# Binder replacements against an ABM domain-containing protein

The target is an ABM domain-containing protein from Pseudonocardiaceae.

Target sequence: MIFIALKAKIRPEKRDEWLKGIAQYTADVNAEPGNISFEYFESTEHPNEFAILEAFVDSAAGEAHVAMDHVKKFFEWMPYQVAERPKIIYQELDGWNDMAEVTPAE

Starting minibinder sequence: GVLIVLVKVRAEAGESSESVARKVARELVRKVRKELKLSEDEEVEVELTRIGRNTYRATIRVRGERYVADFKIVRRKGDRRVFILFFFYRQ

A model of the two together, with the target as the first chain:
């Protein structure tokens, strides 16, 4: 599994445009054959600070993803949205594991 | 304009970051040629500049355009794979 985590601070005046753009981008990425997941989150403590978690089945799916037009358009647009340079991590991982120690209480 | 390229190379045990960075530069040329569908007559120039201990600047010149990205060689103990996701914005 290819795992990607991205953190971005969004310009406050761009928030509404950003939310529309990331919602559309989520739909486009989730439609890719090799996408396992694409999810975005906003910090409850720091408005306009977002995290994106992505997973792709393998390296070939990751290469296919970065070559797609909707990805190129998103990253051509993203510089106009962010207040500072985003941070990203990228790695091949085995995936998520359940924490058996943390079972929902009755 | 943005050129997005995923590079994966293998680093040998004890291999210097400079040696790994040269592997990255060679693979980057190959990936750029494929991504842009360059003909045999089209040239790709890649210049690699060390700007820190494990940090490098890649400058690409292709089709009269100039692209620059900085990257760091990060090694995990026991893992010979080095992955770099490049975002090249036109200068």

All structures and outcomes here are computed predictions, unconfirmed by experiment.

## p.Val2His

Problem: Would the p.Val2His variant be expected to outcompete the starting binder?

Solution: No, it is predicted to lose badly. Val2, on the binder's first strand, rests against target Lys72, Phe75 and Glu76. With histidine, the binder cannot be placed reliably, so a larger, polar ring may fit poorly here. The starting binder remains the working design.

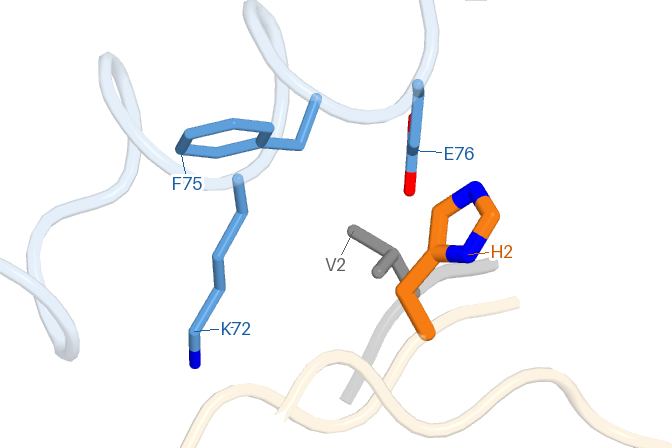
Close-up of p.Val2His, with the old side chain gray, the new one orange, and target Lys72, Phe75 and Glu76 blue. Dashes in these pictures mark polar contacts in a single prediction; a bond that most other predictions lack is treated as absent in the text.

## p.Tyr89Leu

Problem: How does p.Tyr89Leu change predicted affinity?

Solution: It lowers it. Tyr89, on the binder's fifth strand, lies against target Phe75 and Pro79 and hydrogen-bonds to the Phe75 backbone. Leucine lacks both ring and hydroxyl, a plausible cause, although the variant yields no trustworthy binding geometry to inspect.

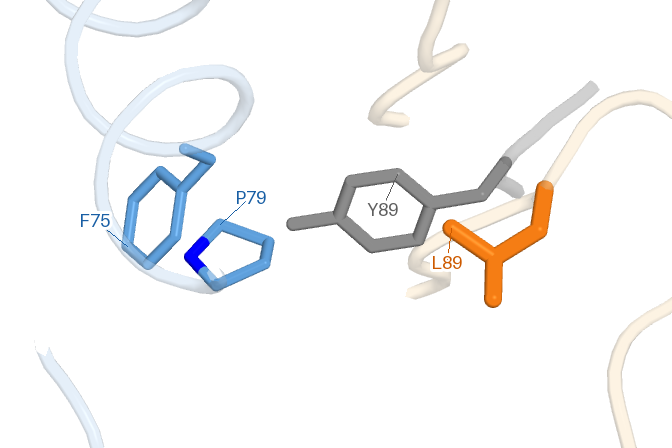
The p.Tyr89Leu replacement beside target Phe75 and Pro79.

## p.Phe83Asn

Problem: If p.Phe83Asn were the only difference from the working design, would predicted binding remain the same?

Solution: Yes, roughly. On the binder's fifth strand, Phe83 meets target Tyr90 and Glu92, whereas asparagine only grazes that area. Elsewhere, binder Asp70 gains a salt bridge to target Arg85, and binder Leu85 takes over from Ile4 against target Val66. These shifts may compensate, or the ring may be dispensable. The replacement is not kept.

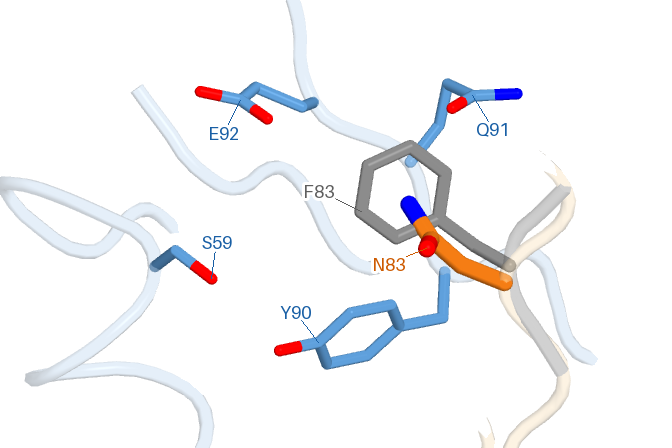
The p.Phe83Asn replacement with target Ser59, Tyr90, Gln91 and Glu92.

## p.Leu6Met

Problem: Would dropping p.Leu6Met from the panel mean missing a better predicted binder?

Solution: Yes, it is predicted to bind better. On the binder's first strand, Leu6 contacts target Gly62 and Glu63. Methionine keeps both and adds Val66, suggesting that its longer, flexible chain follows the target helix more closely. Binder Phe83 loses touch with target Glu92. This variant becomes the working design.

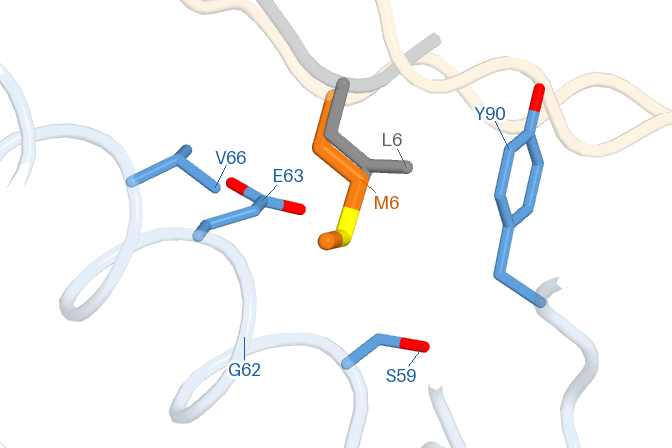
The p.Leu6Met replacement near target Gly62, Glu63 and Val66.

## p.Tyr89Ile

Problem: Summarise the predicted consequence of p.Tyr89Ile.

Solution: Reduced binding is expected. Isoleucine makes no lasting target contact, giving up tyrosine's backbone hydrogen bond and its packing against target Phe75 and Pro79. A short, branched side chain probably cannot span the gap. The binder keeps Tyr89.

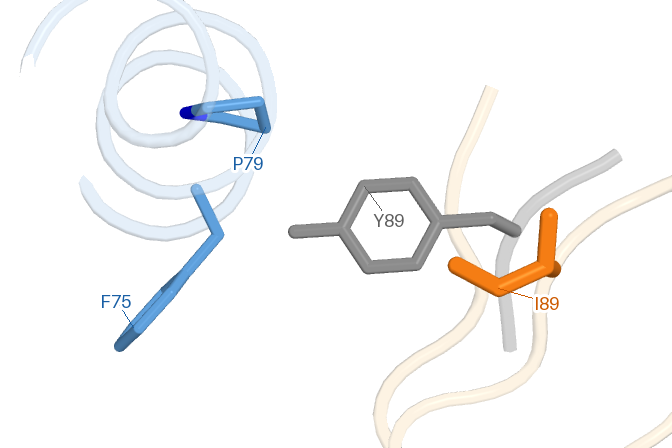
The p.Tyr89Ile replacement beside target Phe75 and Pro79.

## p.Val2Met, p.Phe83Trp, p.Phe87Asp and p.Tyr89Gln

Problem: Would a variant with p.Val2Met, p.Phe83Trp, p.Phe87Asp and p.Tyr89Gln be expected to outcompete the working design?

Solution: No, it is predicted to fall far behind. In the working design, Val2 contacts target Lys72 and Glu76, while the three fifth-strand rings cover target Ile2, Phe75, Pro79, Ile88, Tyr90 and Gln91. No dependable arrangement emerges for the variant. Charged aspartate seems ill suited to target Phe75 and Ile88, but the blame cannot be pinned on one replacement. None is kept.

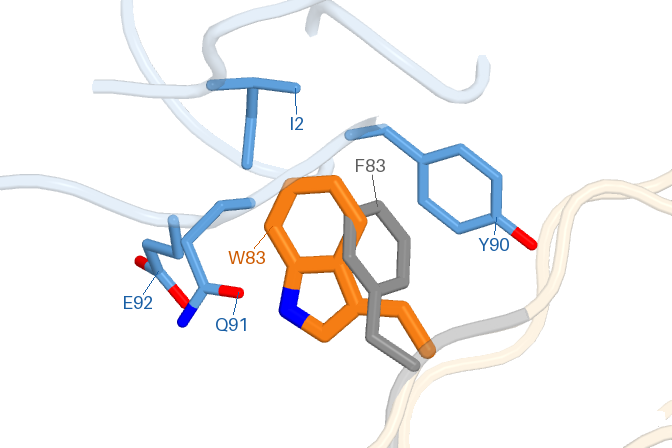
The p.Phe83Trp replacement with target Ile2, Tyr90, Gln91 and Glu92.

## p.Glu35Gln and p.Phe83Met

Problem: How do p.Glu35Gln and p.Phe83Met together change predicted affinity?

Solution: They raise it. On the binder's helix, Gln35 still touches target Ala67 and exchanges glutamate's salt bridge to target Lys72 for a hydrogen bond. Binder Met83 meets target Ile2, Tyr90 and Gln91, just as phenylalanine does. The contacts do not explain the gain or show which replacement supplies it. Both enter the working design.

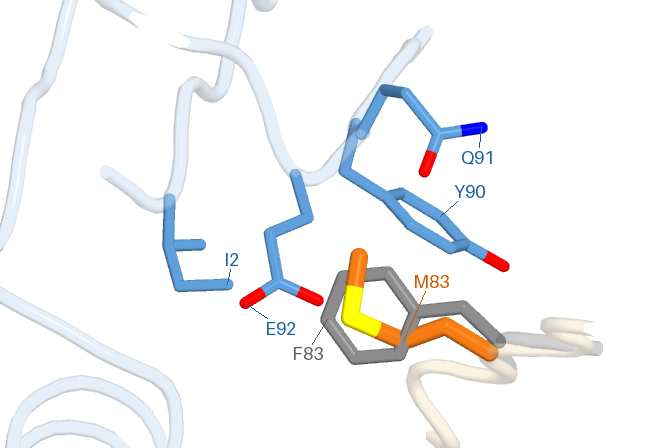
The p.Phe83Met replacement with target Ile2, Tyr90, Gln91 and Glu92.

## p.Lys8Val, p.Ala69Gly, p.Lys72Arg and p.Tyr89Ile

Problem: If the binder differed only by p.Lys8Val, p.Ala69Gly, p.Lys72Arg and p.Tyr89Ile, would predicted binding remain the same?

Solution: No, it would drop sharply. Valine, on the first strand, forfeits binder Lys8's hydrogen bond to target Ser59 and salt bridge to Glu92. Binder Ile89 again fails to engage, and Val2 loses target Lys72. These losses probably add up, despite a new hydrogen bond from binder Arg76 to target Gln91. Binder positions 69 and 72, on the fourth strand, stay off the interface, though glycine could loosen the sheet. The working design stands.

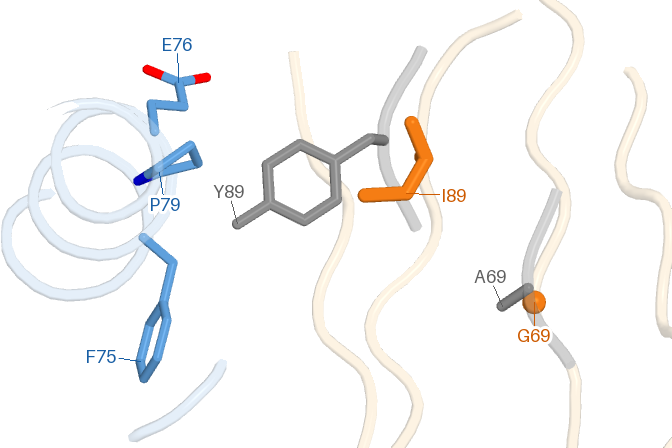
The p.Tyr89Ile and p.Ala69Gly replacements with target Phe75, Glu76 and Pro79.

## p.Val5Ala and p.Lys31His

Problem: Would skipping the variant with p.Val5Ala and p.Lys31His mean missing a better predicted binder?

Solution: No, modelled binding declines. Lys31, on the binder's helix, forms a salt bridge with target Glu63; histidine, shorter and mostly uncharged, merely rests against it. Binder position 5 only brushes target Val66 either way. The lost charge pair is the likelier cause, though it is not isolated, and new contacts elsewhere do not rescue the variant. Neither replacement is kept.

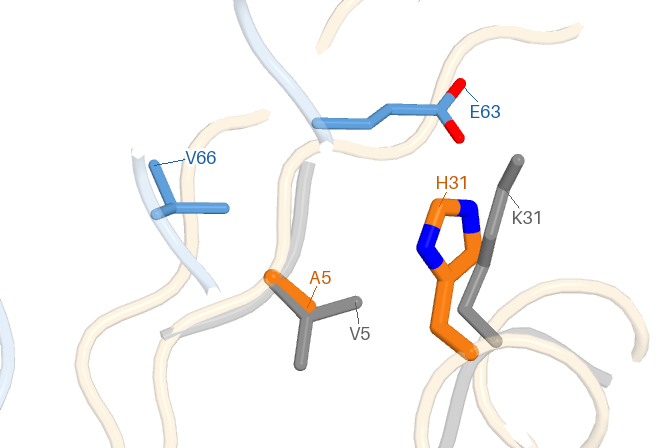
The p.Lys31His and p.Val5Ala replacements near target Glu63 and Val66.

## p.Leu85Glu

Problem: Summarise the predicted consequence of p.Leu85Glu.

Solution: Greatly reduced binding is expected. At this fifth-strand position, both residues contact target Val66 and Tyr90 and make a backbone hydrogen bond to Tyr90, so the contacts alone give no explanation. The likely cost is stripping water from a carboxylate among largely nonpolar neighbours. The binder keeps Leu85.

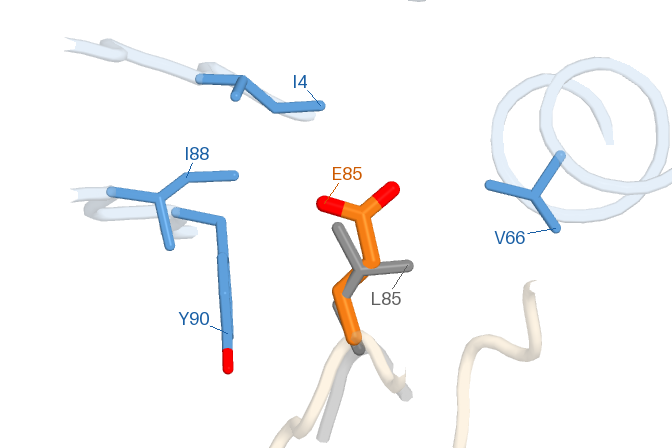
The p.Leu85Glu replacement with target Ile4, Val66, Ile88 and Tyr90.

## p.Glu18Leu

Problem: Would the p.Glu18Leu variant be expected to outcompete the working design?

Solution: Plausibly not; the predictions are evenly matched. Neither side chain at this position on the binder's helix holds a target contact, which probably explains why removing the charge matters so little. Glu18 stays.

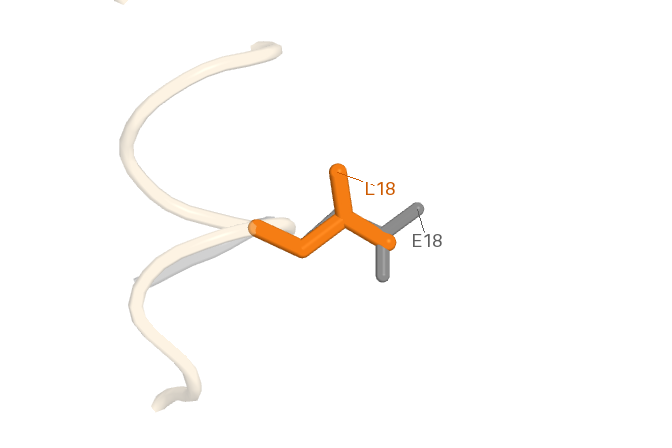
The p.Glu18Leu replacement, with no target residue near enough to draw.

## p.Gln35Trp and p.Met83His

Problem: How do p.Gln35Trp and p.Met83His together change predicted affinity?

Solution: They lower it. Tryptophan retains target Ala67 but loses glutamine's hydrogen bond to Lys72. Histidine gains hydrogen bonds to target Gln91 and Glu92 but gives up methionine's contact with Ile2. Hydrogen bonds also vanish between binder Lys8 and target Ser59, and between the binder's Leu85 backbone and target Tyr90. The new contacts apparently fail to cover these losses, and neither replacement is kept.

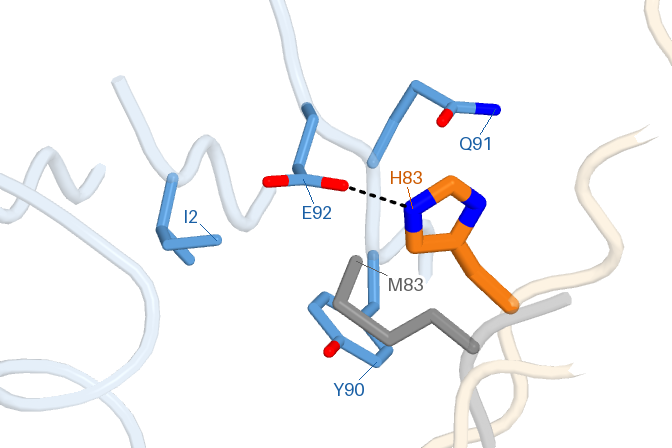
The p.Met83His replacement with target Ile2, Tyr90, Gln91 and Glu92.

## p.Leu3Ile, p.Leu36Glu, p.Met83Leu and p.Ile84Val

Problem: With p.Leu3Ile, p.Leu36Glu, p.Met83Leu and p.Ile84Val as the only differences, would predicted binding remain the same?

Solution: No, it would increase. On the binder's helix, Leu36 has no stable partner on the target, whereas glutamate forms a salt bridge with target Lys72. Binder Leu83 keeps target Tyr90 and Gln91 but loses Ile2, and binder Lys8 adds packing against target Ser59. Binder strand positions 3 and 84 make little or no contact either way. The new charge pair is an attractive explanation, but no variant isolates it. All four join the working design.

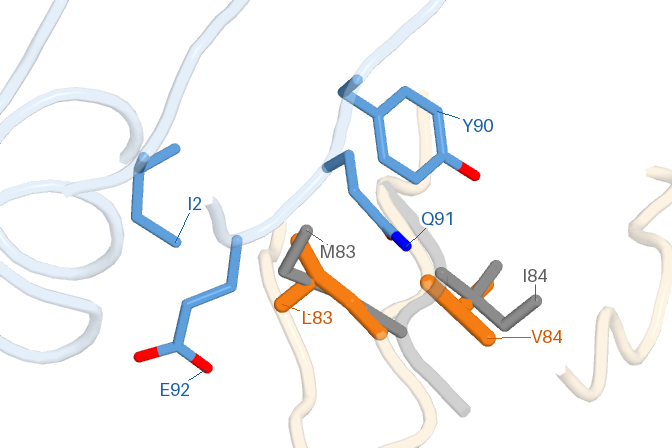
The p.Met83Leu and p.Ile84Val replacements with target Ile2, Tyr90, Gln91 and Glu92.

## p.Ile4Ala

Problem: Would leaving out p.Ile4Ala mean missing a better predicted binder?

Solution: No, computed binding declines. Ile4, on the binder's first strand, nestles against target Val66, Val71 and Phe75. Alanine reaches only Val66, and binder Phe87 also loses target Ile88. A lone methyl group probably leaves this hydrophobic patch underfilled. The binder keeps Ile4.

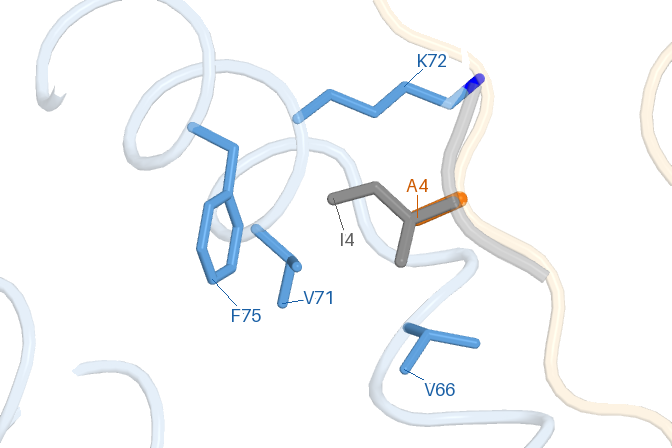
The p.Ile4Ala replacement facing target Val66, Val71, Lys72 and Phe75.

## p.Ile60Leu

Problem: Summarise the predicted consequence of p.Ile60Leu.

Solution: Essentially unaltered binding is expected. Neither residue engages the target from this spot on the binder's third strand, and exchanging similar hydrophobic side chains presumably preserves the fold. Ile60 stays.

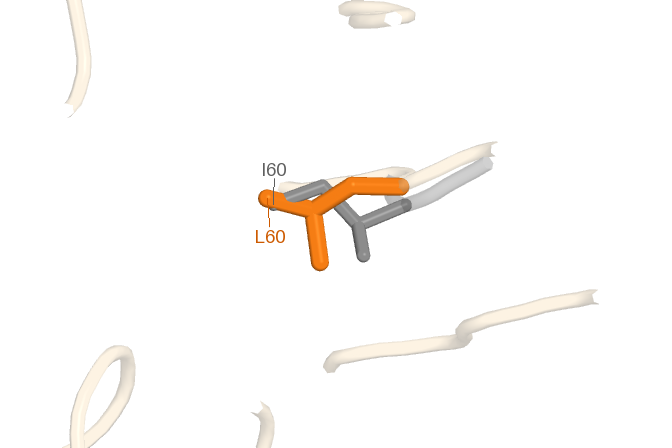
The p.Ile60Leu replacement, with no target residue within drawing range.

## p.Asp41Ser and p.Tyr56Phe

Problem: Would a variant with p.Asp41Ser and p.Tyr56Phe be expected to outcompete the working design?

Solution: Plausibly not; they are predicted to be about level. Binder positions 41, in a loop, and 56, on the third strand, make no persistent target contact before or after. The salt bridge from binder Glu36 to target Lys72 disappears without evident cost, a reason for caution about its importance. Neither replacement is kept.

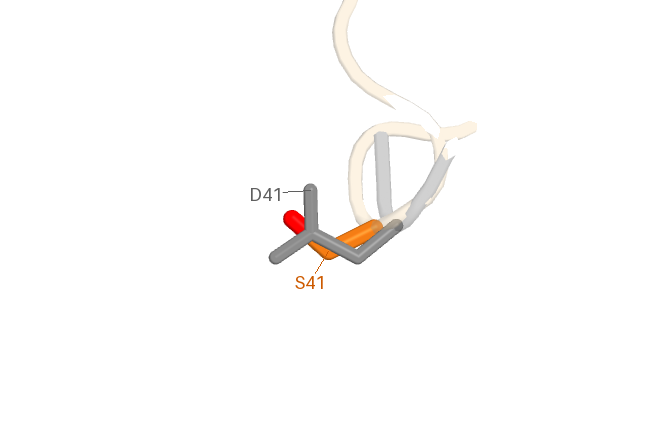
The p.Asp41Ser replacement, with no target residue close enough to show.

## p.Lys31Glu, p.Gln35Lys, p.Leu83Phe and p.Leu85Phe

Problem: How do p.Lys31Glu, p.Gln35Lys, p.Leu83Phe and p.Leu85Phe together change predicted affinity?

Solution: They lower it greatly. Binder Glu31 puts a negative charge beside target Glu63, turning a salt bridge into likely repulsion, and binder Lys8 and Glu36 lose their salt bridges too. Binder Lys35 trades contact with target Ala67 for a hydrogen bond to the Val66 backbone. Both phenylalanines touch more of the target than the leucines do, with Phe85 adding target Ile4 and Val66. Poor charge matching may outweigh that packing, or the rings may crowd the interface. The working design stands.

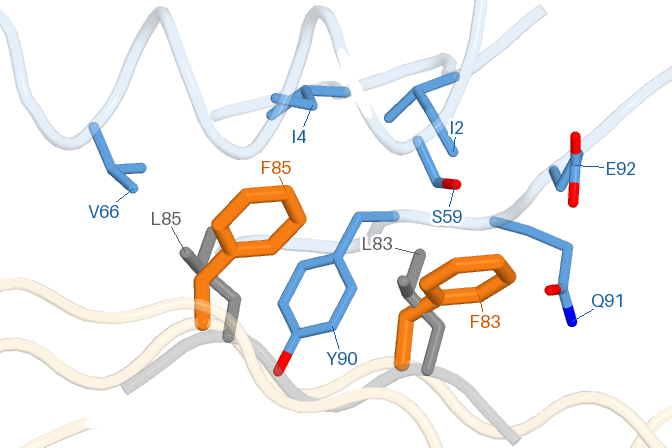
The p.Leu83Phe and p.Leu85Phe replacements with target Ile2, Ile4, Ser59, Val66, Tyr90 and Glu92.

## p.Met6Phe and p.Lys8Ala

Problem: If p.Met6Phe and p.Lys8Ala were the only differences, would predicted binding remain the same?

Solution: No, it would decrease. Phenylalanine keeps methionine's contacts with target Ile2, Gly62 and Glu63 but swaps Val66 for Tyr90. Alanine abandons lysine's links to target Ser59 and Glu92. Either the rigid ring or the missing polar bonds could be responsible. Neither replacement is kept.

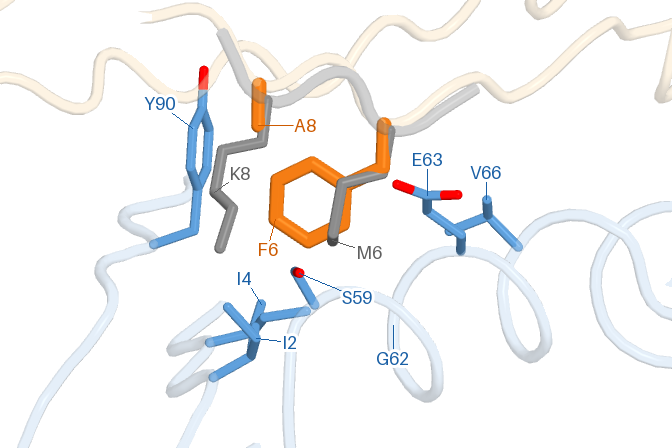
The p.Met6Phe and p.Lys8Ala replacements near target Ser59, Gly62, Glu63, Val66 and Tyr90.

## p.Gly1Asn, p.Glu36Tyr, p.Phe87Leu and p.Tyr89Met

Problem: Would passing over the variant with p.Gly1Asn, p.Glu36Tyr, p.Phe87Leu and p.Tyr89Met mean missing a better predicted binder?

Solution: No, binding is predicted to decline. Binder Tyr36 loses the salt bridge to target Lys72, and binder Leu87 holds target Phe75 but no longer reaches Ile88. Binder Met89 only skims target Phe75 and Pro79, without tyrosine's hydrogen bond. The binder's first residue hardly meets target Glu76 in either form. Losing both fifth-strand rings plausibly contributes, though the effects cannot be separated. None is kept.

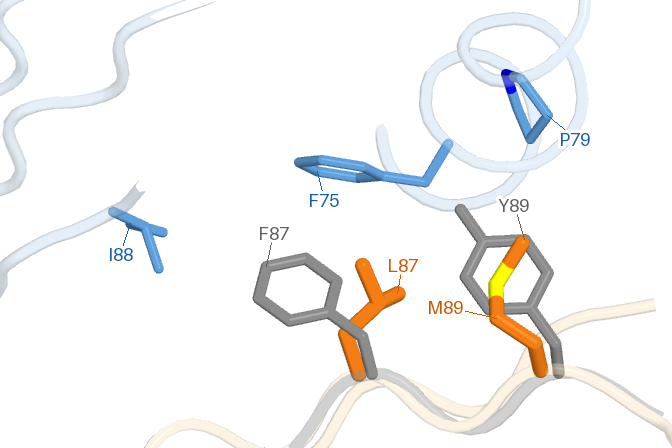
The p.Tyr89Met and p.Phe87Leu replacements beside target Phe75, Pro79 and Ile88.

## The final design and what the target wants

The best design overall carries p.Leu3Ile, p.Leu6Met, p.Glu35Gln, p.Leu36Glu, p.Phe83Leu and p.Ile84Val relative to the start. It is predicted to bind far better than the starting binder, and its interface is modelled with confidence.

Final sequence: GVIIVMVKVRAEAGESSESVARKVARELVRKVRKQEKLSEDEEVEVELTRIGRNTYRATIRVRGERYVADFKIVRRKGDRRVLVLFFFYRQ

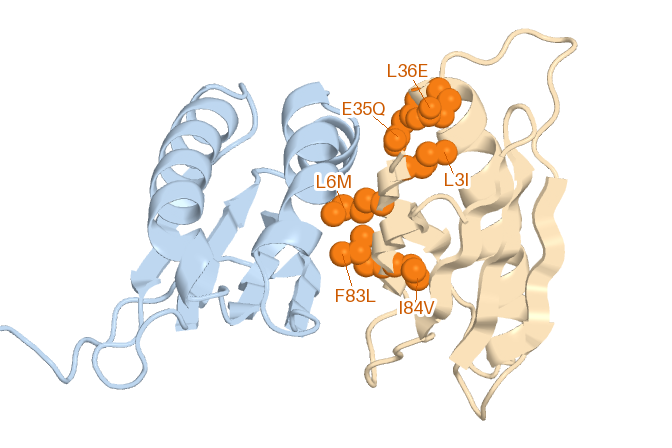
The whole final complex, with the target pale blue, the binder pale orange and side chains that differ from the start as orange spheres.

The predictions favor a hydrophobic centre built from the binder's first and fifth strands. On the first, they favor compact valine at position 2, isoleucine at 4 against target Val66, Val71 and Phe75, and flexible methionine at 6 along target Gly62, Glu63 and Val66. On the fifth, they favor leucine at 85 against target Tyr90, and tyrosine at 89, offering both a ring and a hydrogen bond to target Phe75. Phenylalanine at 87 also appears useful, although it is never replaced alone. Binder position 83 is more permissive, with methionine and leucine each appearing in an improved variant.

Around that centre, the predictions favor complementary polar residues: binder Lys8 by target Ser59 and Glu92, binder Lys31 by target Glu63 and, more tentatively, binder Gln35 and Glu36 by target Ala67 and Lys72. All of these rest on combined replacements. The changes to avoid, according to the predictions, are histidine at binder position 2, alanine at 4, a non-aromatic residue at 89, a negative charge at 85 and probably an acidic residue facing target Glu63.